# Antibody variants against alpha-ribazole phosphatase

The surface this antibody Fv covers on *Saccharospirillum* alpha-ribazole phosphatase combines helices and loops, with tryptophans and leucines lying among charged and polar residues. All structures and binding outcomes described here are computed predictions, not measurements.

Target sequence: MLRHGSPRESGFCYGHSDPILVEEPSQTAQRVHSKLAPWQRLFTSPSPRCAELAFTLDSNAERVSALRELNFGDWEGLPWDAVDRTSLDSWAQAPLDYPIPGGESGRELFRRVAEWAQTVQLGEHDLIIAHAGSLRALAAILLKCSFDDCWQWPLAYATPVRLNPNTAGFVS

Starting design: VH: QVQLVQSGAEVKKPGASVKVSCKASGYTNLFTTTHWVRQAPGQGLEWMGRIHFFFGFTKYAPRLQDRVTMTRDTSTSTVYMELSSLRSEDTAVYYCARDDETIMAYWGQGTTVTVSS VL: DVVMTQSPLSLPVTLGQPASISCKSSQSLEPFLPGTALNWFQQRPGQSPRRLIYEVSNRDSGVPDRFSGSGSGTDFTLKISRVEAEDVGVYYCMQAVSFPPTFGQGTRLEIK

Backbone model:
């Protein structure tokens, strides 16, 4: 799994909206290519911050709408400190079930990622390029770990991570 | 740059509780974890637990889980660690350490807690 | 709990000479979700710990290139190619692969 490159402006809510990145996708691809295991299939979020990197690595990359970041709806493009505090607190207390205004809930994100993962039957030769939220959801599904455990997982920008499904059930 | 500023030194009696604060200043990511680590005089580092700043999820070291509570206040960018039923062996410097996409990137200045009768 | 064993516990070094610190884990630190492996911290006298190396081999920002980390499985090493006076302090390895995170005992580096 590979998270897209760092946004130029951090501290903003980026779901379906796309920021300008610090590093050009071709430079990111060149820097990370040697750290990637060989792949047979490359799946990418259709968001430009993911797709531009993916197609630089592999012209046969497949866009997967299920891998889009959580839709933050009315919060999109706002600095996090400009989002209504009561709404943020409601989301923090029930991240799976709170429907972000104009957006989606965490459960809706998990459902669309789970349905895609079940259909595609992921294996060790698959590379996935997506976002923090959708990659954590995918990892939770593949490794059968809780939302709170997978959310505490540090996931650095443009840093490859290899999942080992044989370690499923050791996370606690 | 992120700076972590902790509350001042505390002197406590056995059986009491202590609550140490850790306030972040500068730019910080809401979706990050803060750890608490303590160091007894002349000793090494002991991990106590962690709290996710935005969601409030906690995990505690098993040998402390009955006595430690971690909380946060998102409006003040502050996390708290409370240790109850204090013993003399809890005398230590208590550090907060915050992630920055990777574990324990920033450290507070430390808070000395002395437990004596 | 995973036990992290450092050697040596005391490391006197001549200025300008290399230094090497070993950290061994009681079990393999194979990556898991989260894929955090092995980290190194420096604590100068009277100061808070400072992260030097994260995920085995990545230097933190502002850490001189004379510091390097390596290793896999159960065996990890921190190297300083040319020790300087400012390197005096205690060095800790820490694993965060298996819960709970655990530190090594520390290695005290001193100038001869």

Binder residues carry H: for the heavy chain or L: for the light chain, while target residues have no prefix. Numbering runs sequentially along each chain, not by an antibody scheme. Each variant is made from and compared with the template, the best design so far.

## 1. H:p.Phe55His

Can histidine stand in for this CDR-H2 phenylalanine?

The mutation is predicted to be strongly deleterious, so the starting design remains the template. H:Phe55 rests against Trp91, Ala92, Pro95 and Trp151, whereas the variant cannot be placed reliably on the target. Histidine keeps a flat ring but is smaller and more polar, which probably suits this hydrophobic patch poorly.

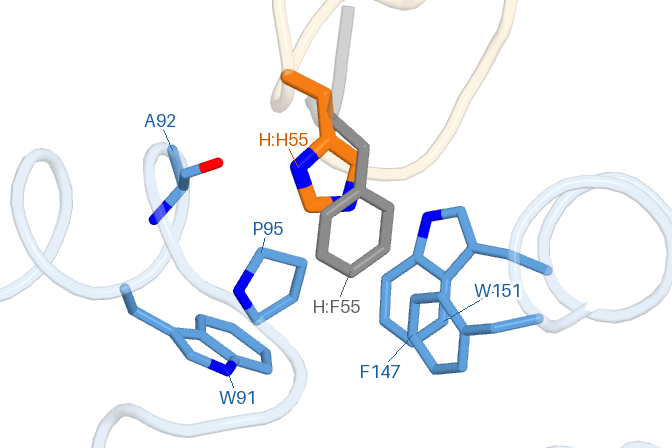
H:p.Phe55His is shown with the old side chain in gray, the new one in orange, and target residues Trp91, Ala92, Pro95, Phe147 and Trp151 in blue. These views use one predicted model apiece and draw its polar contacts as dashes; the discussion ignores those that don't recur across predictions.

## 2. H:p.Tyr27Asn

What happens when a CDR-H1 tyrosine becomes a small amide?

The predicted effect is neutral, and the mutation is not kept. H:Tyr27 lies against Ser10 and Gly11 and hydrogen-bonds to the Gly11 backbone. H:Asn27 bonds to Ser10 instead, suggesting that the ring is dispensable here.

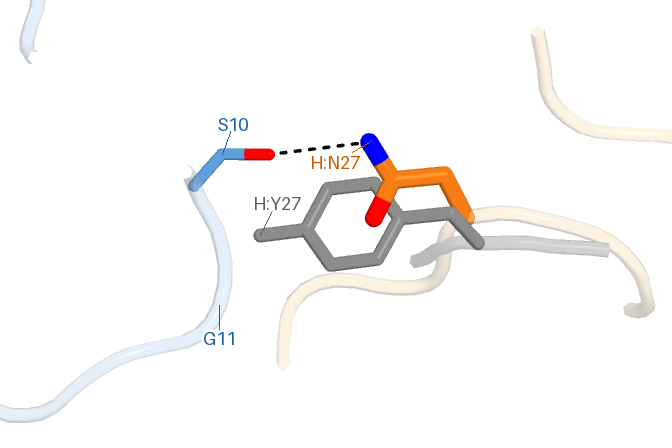
H:p.Tyr27Asn appears beside Ser10 and Gly11.

## 3. H:p.Phe31Tyr/H:p.Phe57Lys

How does the design respond to a hydroxyl in CDR-H1 and a positive charge in CDR-H2?

This pair is predicted to be highly deleterious and is set aside. In the template, H:Phe31 meets Trp80 and Trp91, and H:Phe57 meets Phe147 and Asp148. The variant has no dependable bound model. Either mutation could disturb aromatic packing by adding polarity, but their effects cannot be separated.

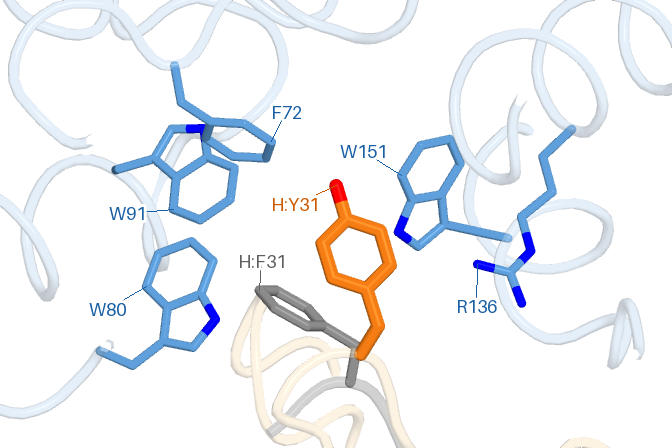
H:p.Phe31Tyr is drawn with Phe72, Trp80, Trp91, Arg136 and Trp151.

## 4. L:p.Phe32Gln

What does glutamine do in place of a CDR-L1 phenylalanine?

It is predicted to be beneficial, and this variant becomes the template. L:Phe32 contacts Leu143. L:Gln32 keeps that contact, reaches Asn164 and Ala168, and hydrogen-bonds to the Asn164 backbone. Nearby, the L:Pro34 backbone gains a hydrogen bond to Trp153. A flexible amide seems to suit this target loop because it can pair with polar groups that a phenyl ring cannot satisfy.

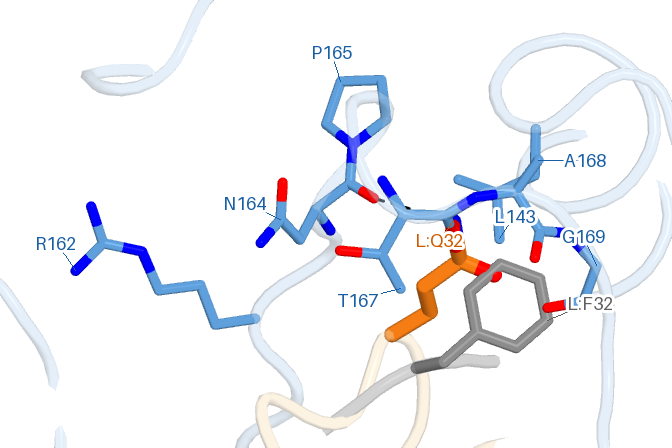
L:p.Phe32Gln is shown near Leu143, Asn164, Thr167 and Ala168.

## 5. H:p.Phe55Val

Can a small hydrophobic side chain replace this CDR-H2 ring?

A strongly deleterious effect is predicted, leaving the template unchanged. No trustworthy complex emerges with valine. It is nonpolar, but probably too short to span Trp91, Ala92, Pro95 and Trp151 as H:Phe55 does. Taken with histidine, this suggests that both shape and hydrophobicity matter.

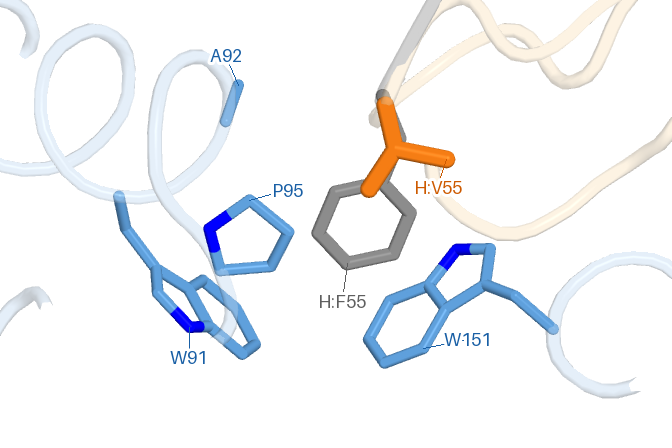
H:p.Phe55Val appears with Trp91, Ala92, Pro95 and Trp151.

## 6. H:p.Thr33Ala/L:p.Leu33Asp

What follows from trimming a CDR-H1 threonine while making a CDR-L1 leucine acidic?

The combination is predicted to be deleterious and is not carried forward. In the template, H:Thr33 only grazes Gln152, while L:Leu33 leans on Trp153. The variant's placement is uncertain. Putting a carboxylate against tryptophan is a plausible cost, though this pair alone cannot establish that.

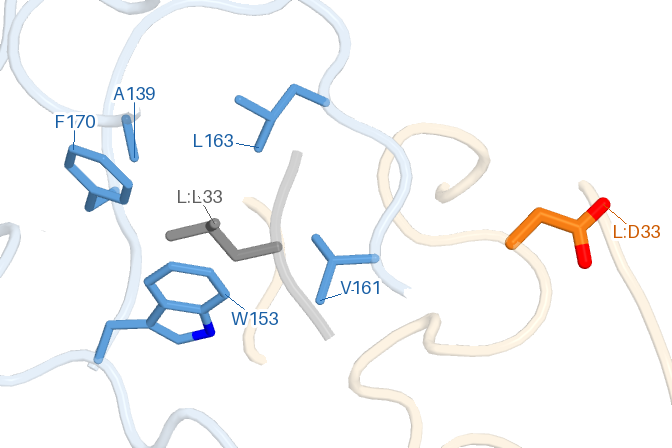
L:p.Leu33Asp, overlaid on the template's pose, is shown with Ala139, Trp153, Val161, Leu163 and Phe170.

## 7. H:p.Phe55Arg/H:p.Asp99Thr

How does adding a positive charge in CDR-H2 combine with removing a negative one in CDR-H3?

Together they are predicted to be severely deleterious, and the template stands. H:Asp99 scarcely reaches Gln152 and Pro154, whereas H:Phe55 engages the patch around Trp91 and Trp151. No convincing bound arrangement is found. Arginine may be costly to bury there, but the threonine could also contribute.

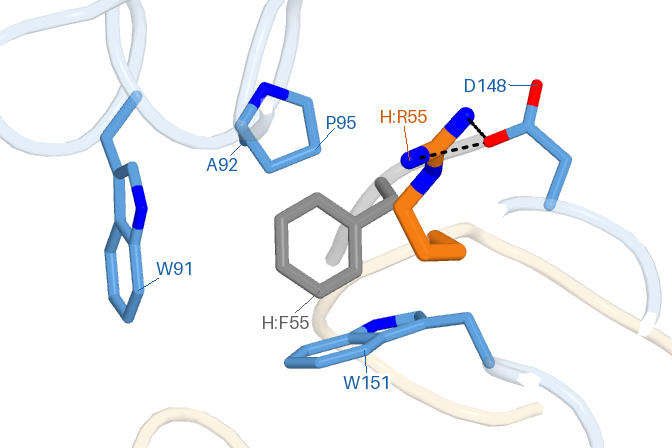
H:p.Phe55Arg is drawn among Trp91, Ala92, Pro95, Asp148 and Trp151.

## 8. L:p.Leu33Asp

What does the CDR-L1 aspartate do by itself?

Alone, it is predicted to be strongly deleterious and is dropped. It removes the leucine that lies against Trp153, and the complex can no longer be modelled with confidence. Aspartate would probably give up water without finding a compensating partner. Contacts do not explain why variant 6, which includes this mutation, suffers less.

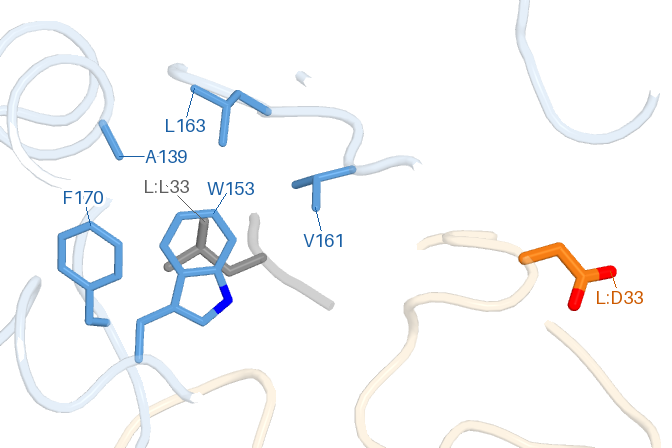
L:p.Leu33Asp is superimposed on the template's pose beside Trp153, Val161 and Leu163.

## 9. H:p.Phe57Asp/L:p.Leu33Asn

What results from an acid in CDR-H2 and an uncharged amide in CDR-L1?

The prediction is a highly deleterious effect, so neither is kept. The variant gives up the H:Phe57 ring beside Phe147 and Asp148 and the L:Leu33 side chain beside Trp153, and its binding geometry is unresolved. Repulsion between H:Asp57 and Asp148 is possible, as is lost hydrophobic contact at either site.

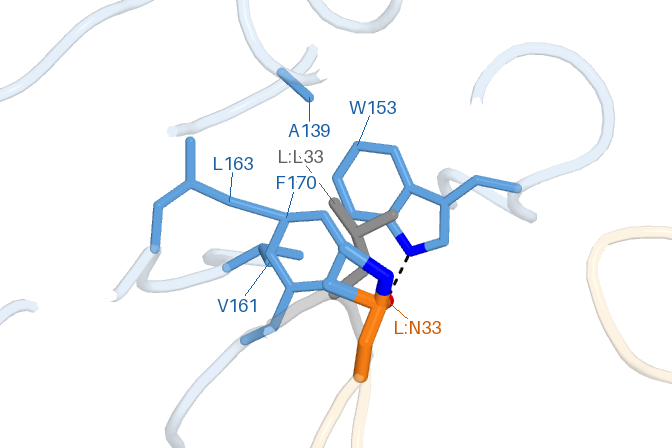
L:p.Leu33Asn appears with Ala139, Trp153, Val161, Leu163 and Phe170.

## 10. H:p.Leu30Trp/L:p.Pro34Gly

How does a larger CDR-H1 side chain fare alongside a more flexible CDR-L1 backbone?

This pair is predicted to be strongly beneficial, and both mutations enter the template. Where H:Leu30 touches only Trp80, H:Trp30 also covers Asp81 and Leu88. L:Pro34 contacts Trp153 and Val161, with a backbone hydrogen bond to Trp153; L:Gly34 instead bonds backbone to backbone with Arg162.

Elsewhere, H:Thr33 gains a hydrogen bond to Gln152, the L:Gln32 backbone pairs with that of Asn164, and L:Leu33 reaches Val161, while H:His52 loses contact with Gln152. The broad indole may cover the helical surface better, and glycine may let CDR-L1 settle along the target backbone. Neither can be credited alone.

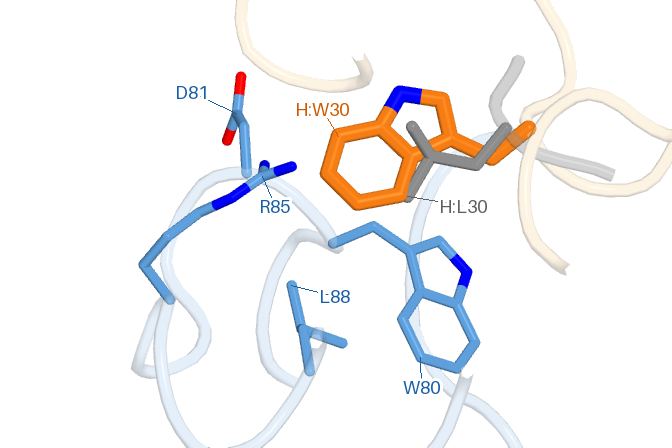
H:p.Leu30Trp is shown with Trp80, Asp81, Arg85 and Leu88.

## 11. L:p.Pro31Ala/L:p.Gln32Phe

What if phenylalanine returns to CDR-L1, with alanine replacing the preceding proline?

The change is predicted to be deleterious, and the template is retained. L:Pro31 brushes Asn164 and Thr167, and alanine brushes only Asn164. L:Phe32 keeps the backbone pairing with Asn164 and adds contact with Ala168 and Phe170, but lacks glutamine's hydrogen bonds to the Pro165 and Thr167 backbones. H:Thr33 also loses its bond to Gln152, while H:Glu101 gains contact with Tyr157.

As in variant 4, hydrogen bonding appears more valuable here than a ring, although losing proline's rigidity may matter too.

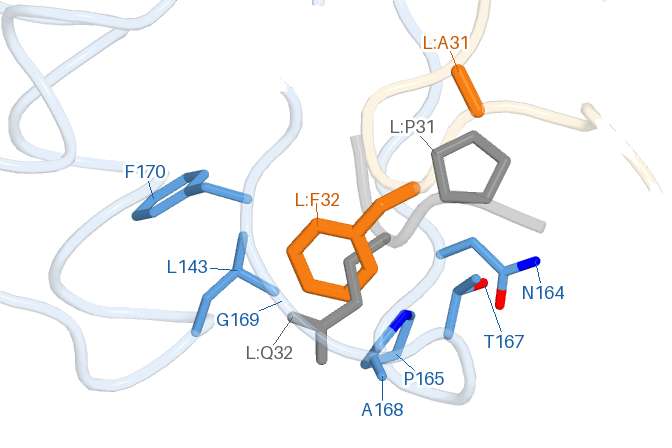
L:p.Pro31Ala/L:p.Gln32Phe is drawn beside Leu143, Asn164, Pro165, Thr167 and Phe170.

## 12. H:p.Phe54Lys/L:p.Leu33Tyr

What comes of pairing a CDR-H2 lysine with a CDR-L1 tyrosine?

A severely deleterious outcome is predicted, and both are discarded. In the template, H:Phe54 sits against Leu88, Trp91 and Ala92, and L:Leu33 against Trp153, Val161 and Leu163. Lysine may bring charge onto a nonpolar patch, and tyrosine may crowd the leucine's site. Without a reliable structure of the variant, both explanations remain tentative.

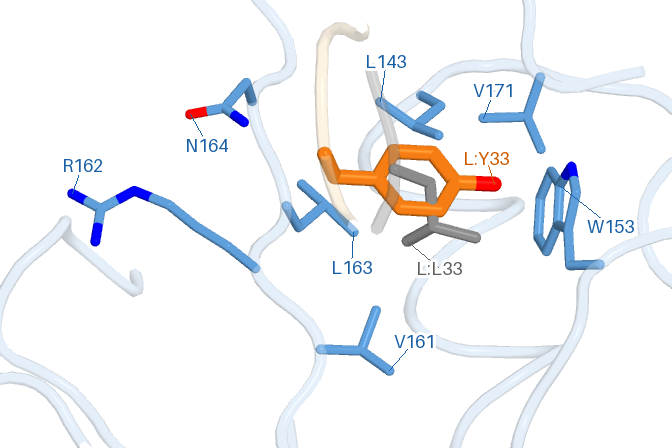
L:p.Leu33Tyr, placed on the template's pose, is shown with Leu143, Trp153, Val161 and Leu163.

## 13. H:p.Arg50Glu/H:p.Phe55Pro

How does CDR-H2 respond to a charge reversal and a proline?

These mutations are predicted to be strongly deleterious, so the template stays. H:Arg50 touches and hydrogen-bonds to Gln152, and H:Phe55 bridges Trp91 and Trp151. Replacing both leaves no well-defined complex. Proline lacks the aromatic face and may distort the loop, while glutamate may not reach Gln152.

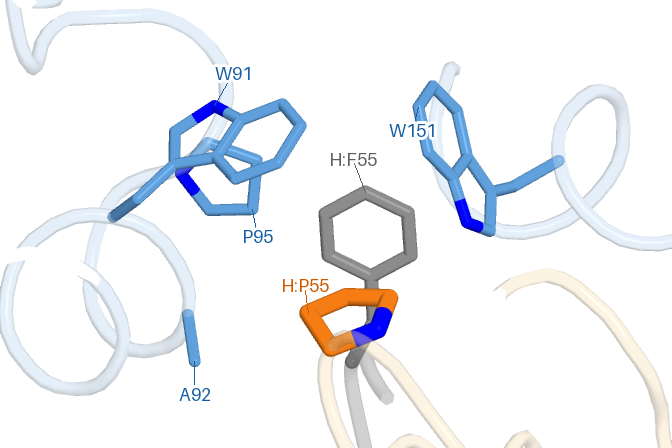
H:p.Phe55Pro appears beside Trp91, Ala92, Pro95 and Trp151.

## 14. H:p.Arg50Thr/H:p.Phe55Ile

What about threonine and isoleucine at the same positions?

They too are predicted to be highly deleterious and are not adopted. The arginine that bonds to Gln152 and the ring that meets Trp91 and Trp151 are again removed, and the bound position is uncertain. Like valine, branched isoleucine may substitute poorly for a flat ring, though its effect is not isolated.

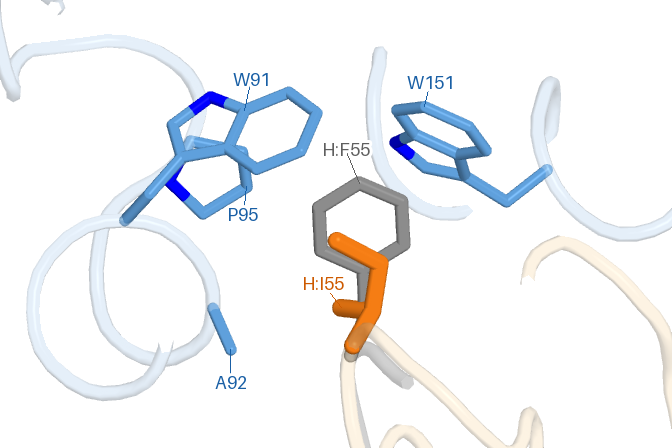
H:p.Phe55Ile is drawn with Trp91, Ala92, Pro95 and Trp151.

## 15. H:p.Thr33His/L:p.Gln32Asp

What is the effect of a CDR-H1 histidine together with a CDR-L1 aspartate?

The pair is predicted to be beneficial and joins the template. H:His33 trades threonine's hydrogen bond to Gln152 for contact with Trp151. L:Asp32 still touches Leu143 and Thr167 and pairs with the Asn164 backbone. It loses glutamine's Gly169 contact and bonds to the Pro165 and Thr167 backbones, but hydrogen-bonds to the Thr167 side chain.

Elsewhere, H:Glu101 gains a salt bridge with Arg3, the L:Pro31 backbone bonds to Asn164, and L:Leu33 reaches Met1, while H:Arg50 leaves Gln152. The benefit may reflect this wider adjustment and cannot be assigned to either mutation.

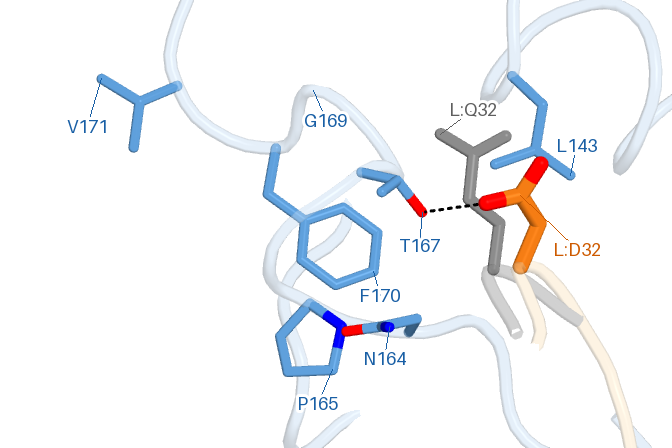
L:p.Gln32Asp is shown near Leu143, Asn164, Pro165, Thr167 and Gly169.

## What the predictions favor

Variant 15 is the best design overall and is predicted to be far better than the start. It differs by H:p.Leu30Trp/H:p.Thr33His/L:p.Phe32Asp/L:p.Pro34Gly.

Final design: VH: QVQLVQSGAEVKKPGASVKVSCKASGYTNWFTHTHWVRQAPGQGLEWMGRIHFFFGFTKYAPRLQDRVTMTRDTSTSTVYMELSSLRSEDTAVYYCARDDETIMAYWGQGTTVTVSS VL: DVVMTQSPLSLPVTLGQPASISCKSSQSLEPDLGGTALNWFQQRPGQSPRRLIYEVSNRDSGVPDRFSGSGSGTDFTLKISRVEAEDVGVYYCMQAVSFPPTFGQGTRLEIK

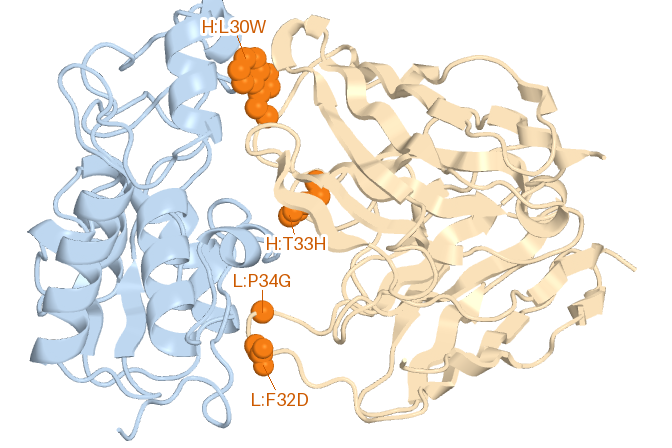
The whole final complex shows the target in pale blue and the binder in pale orange, with side chains that differ from the start as orange spheres.

On the target's helices, the predictions favor aromatic side chains. H:Trp30, H:Phe31, H:Phe54, H:Phe55 and H:Phe57 cover the surface formed by Trp80, Leu88, Trp91, Phe147 and Trp151, with H:His33 and H:His52 also meeting Trp151. The evidence is clearest for H:Phe55. Salt bridges from H:Lys59 to Asp149 and H:Glu101 to Arg3, and a hydrogen bond from H:Thr74 to Arg85, accompany this packing, though no variant mutates those residues.

Along the target's C-terminal loop, the predictions favor a hydrogen-bonding side chain at L:32, leucine at L:33, and backbone pairing with Arg162 and Asn164, as seen with glycine at L:34. They argue against smaller or polar replacements for H:Phe55, aspartate at L:33 and phenylalanine at L:32. Charges at H:54 and H:57 also look unfavorable, although that evidence comes only from paired mutations.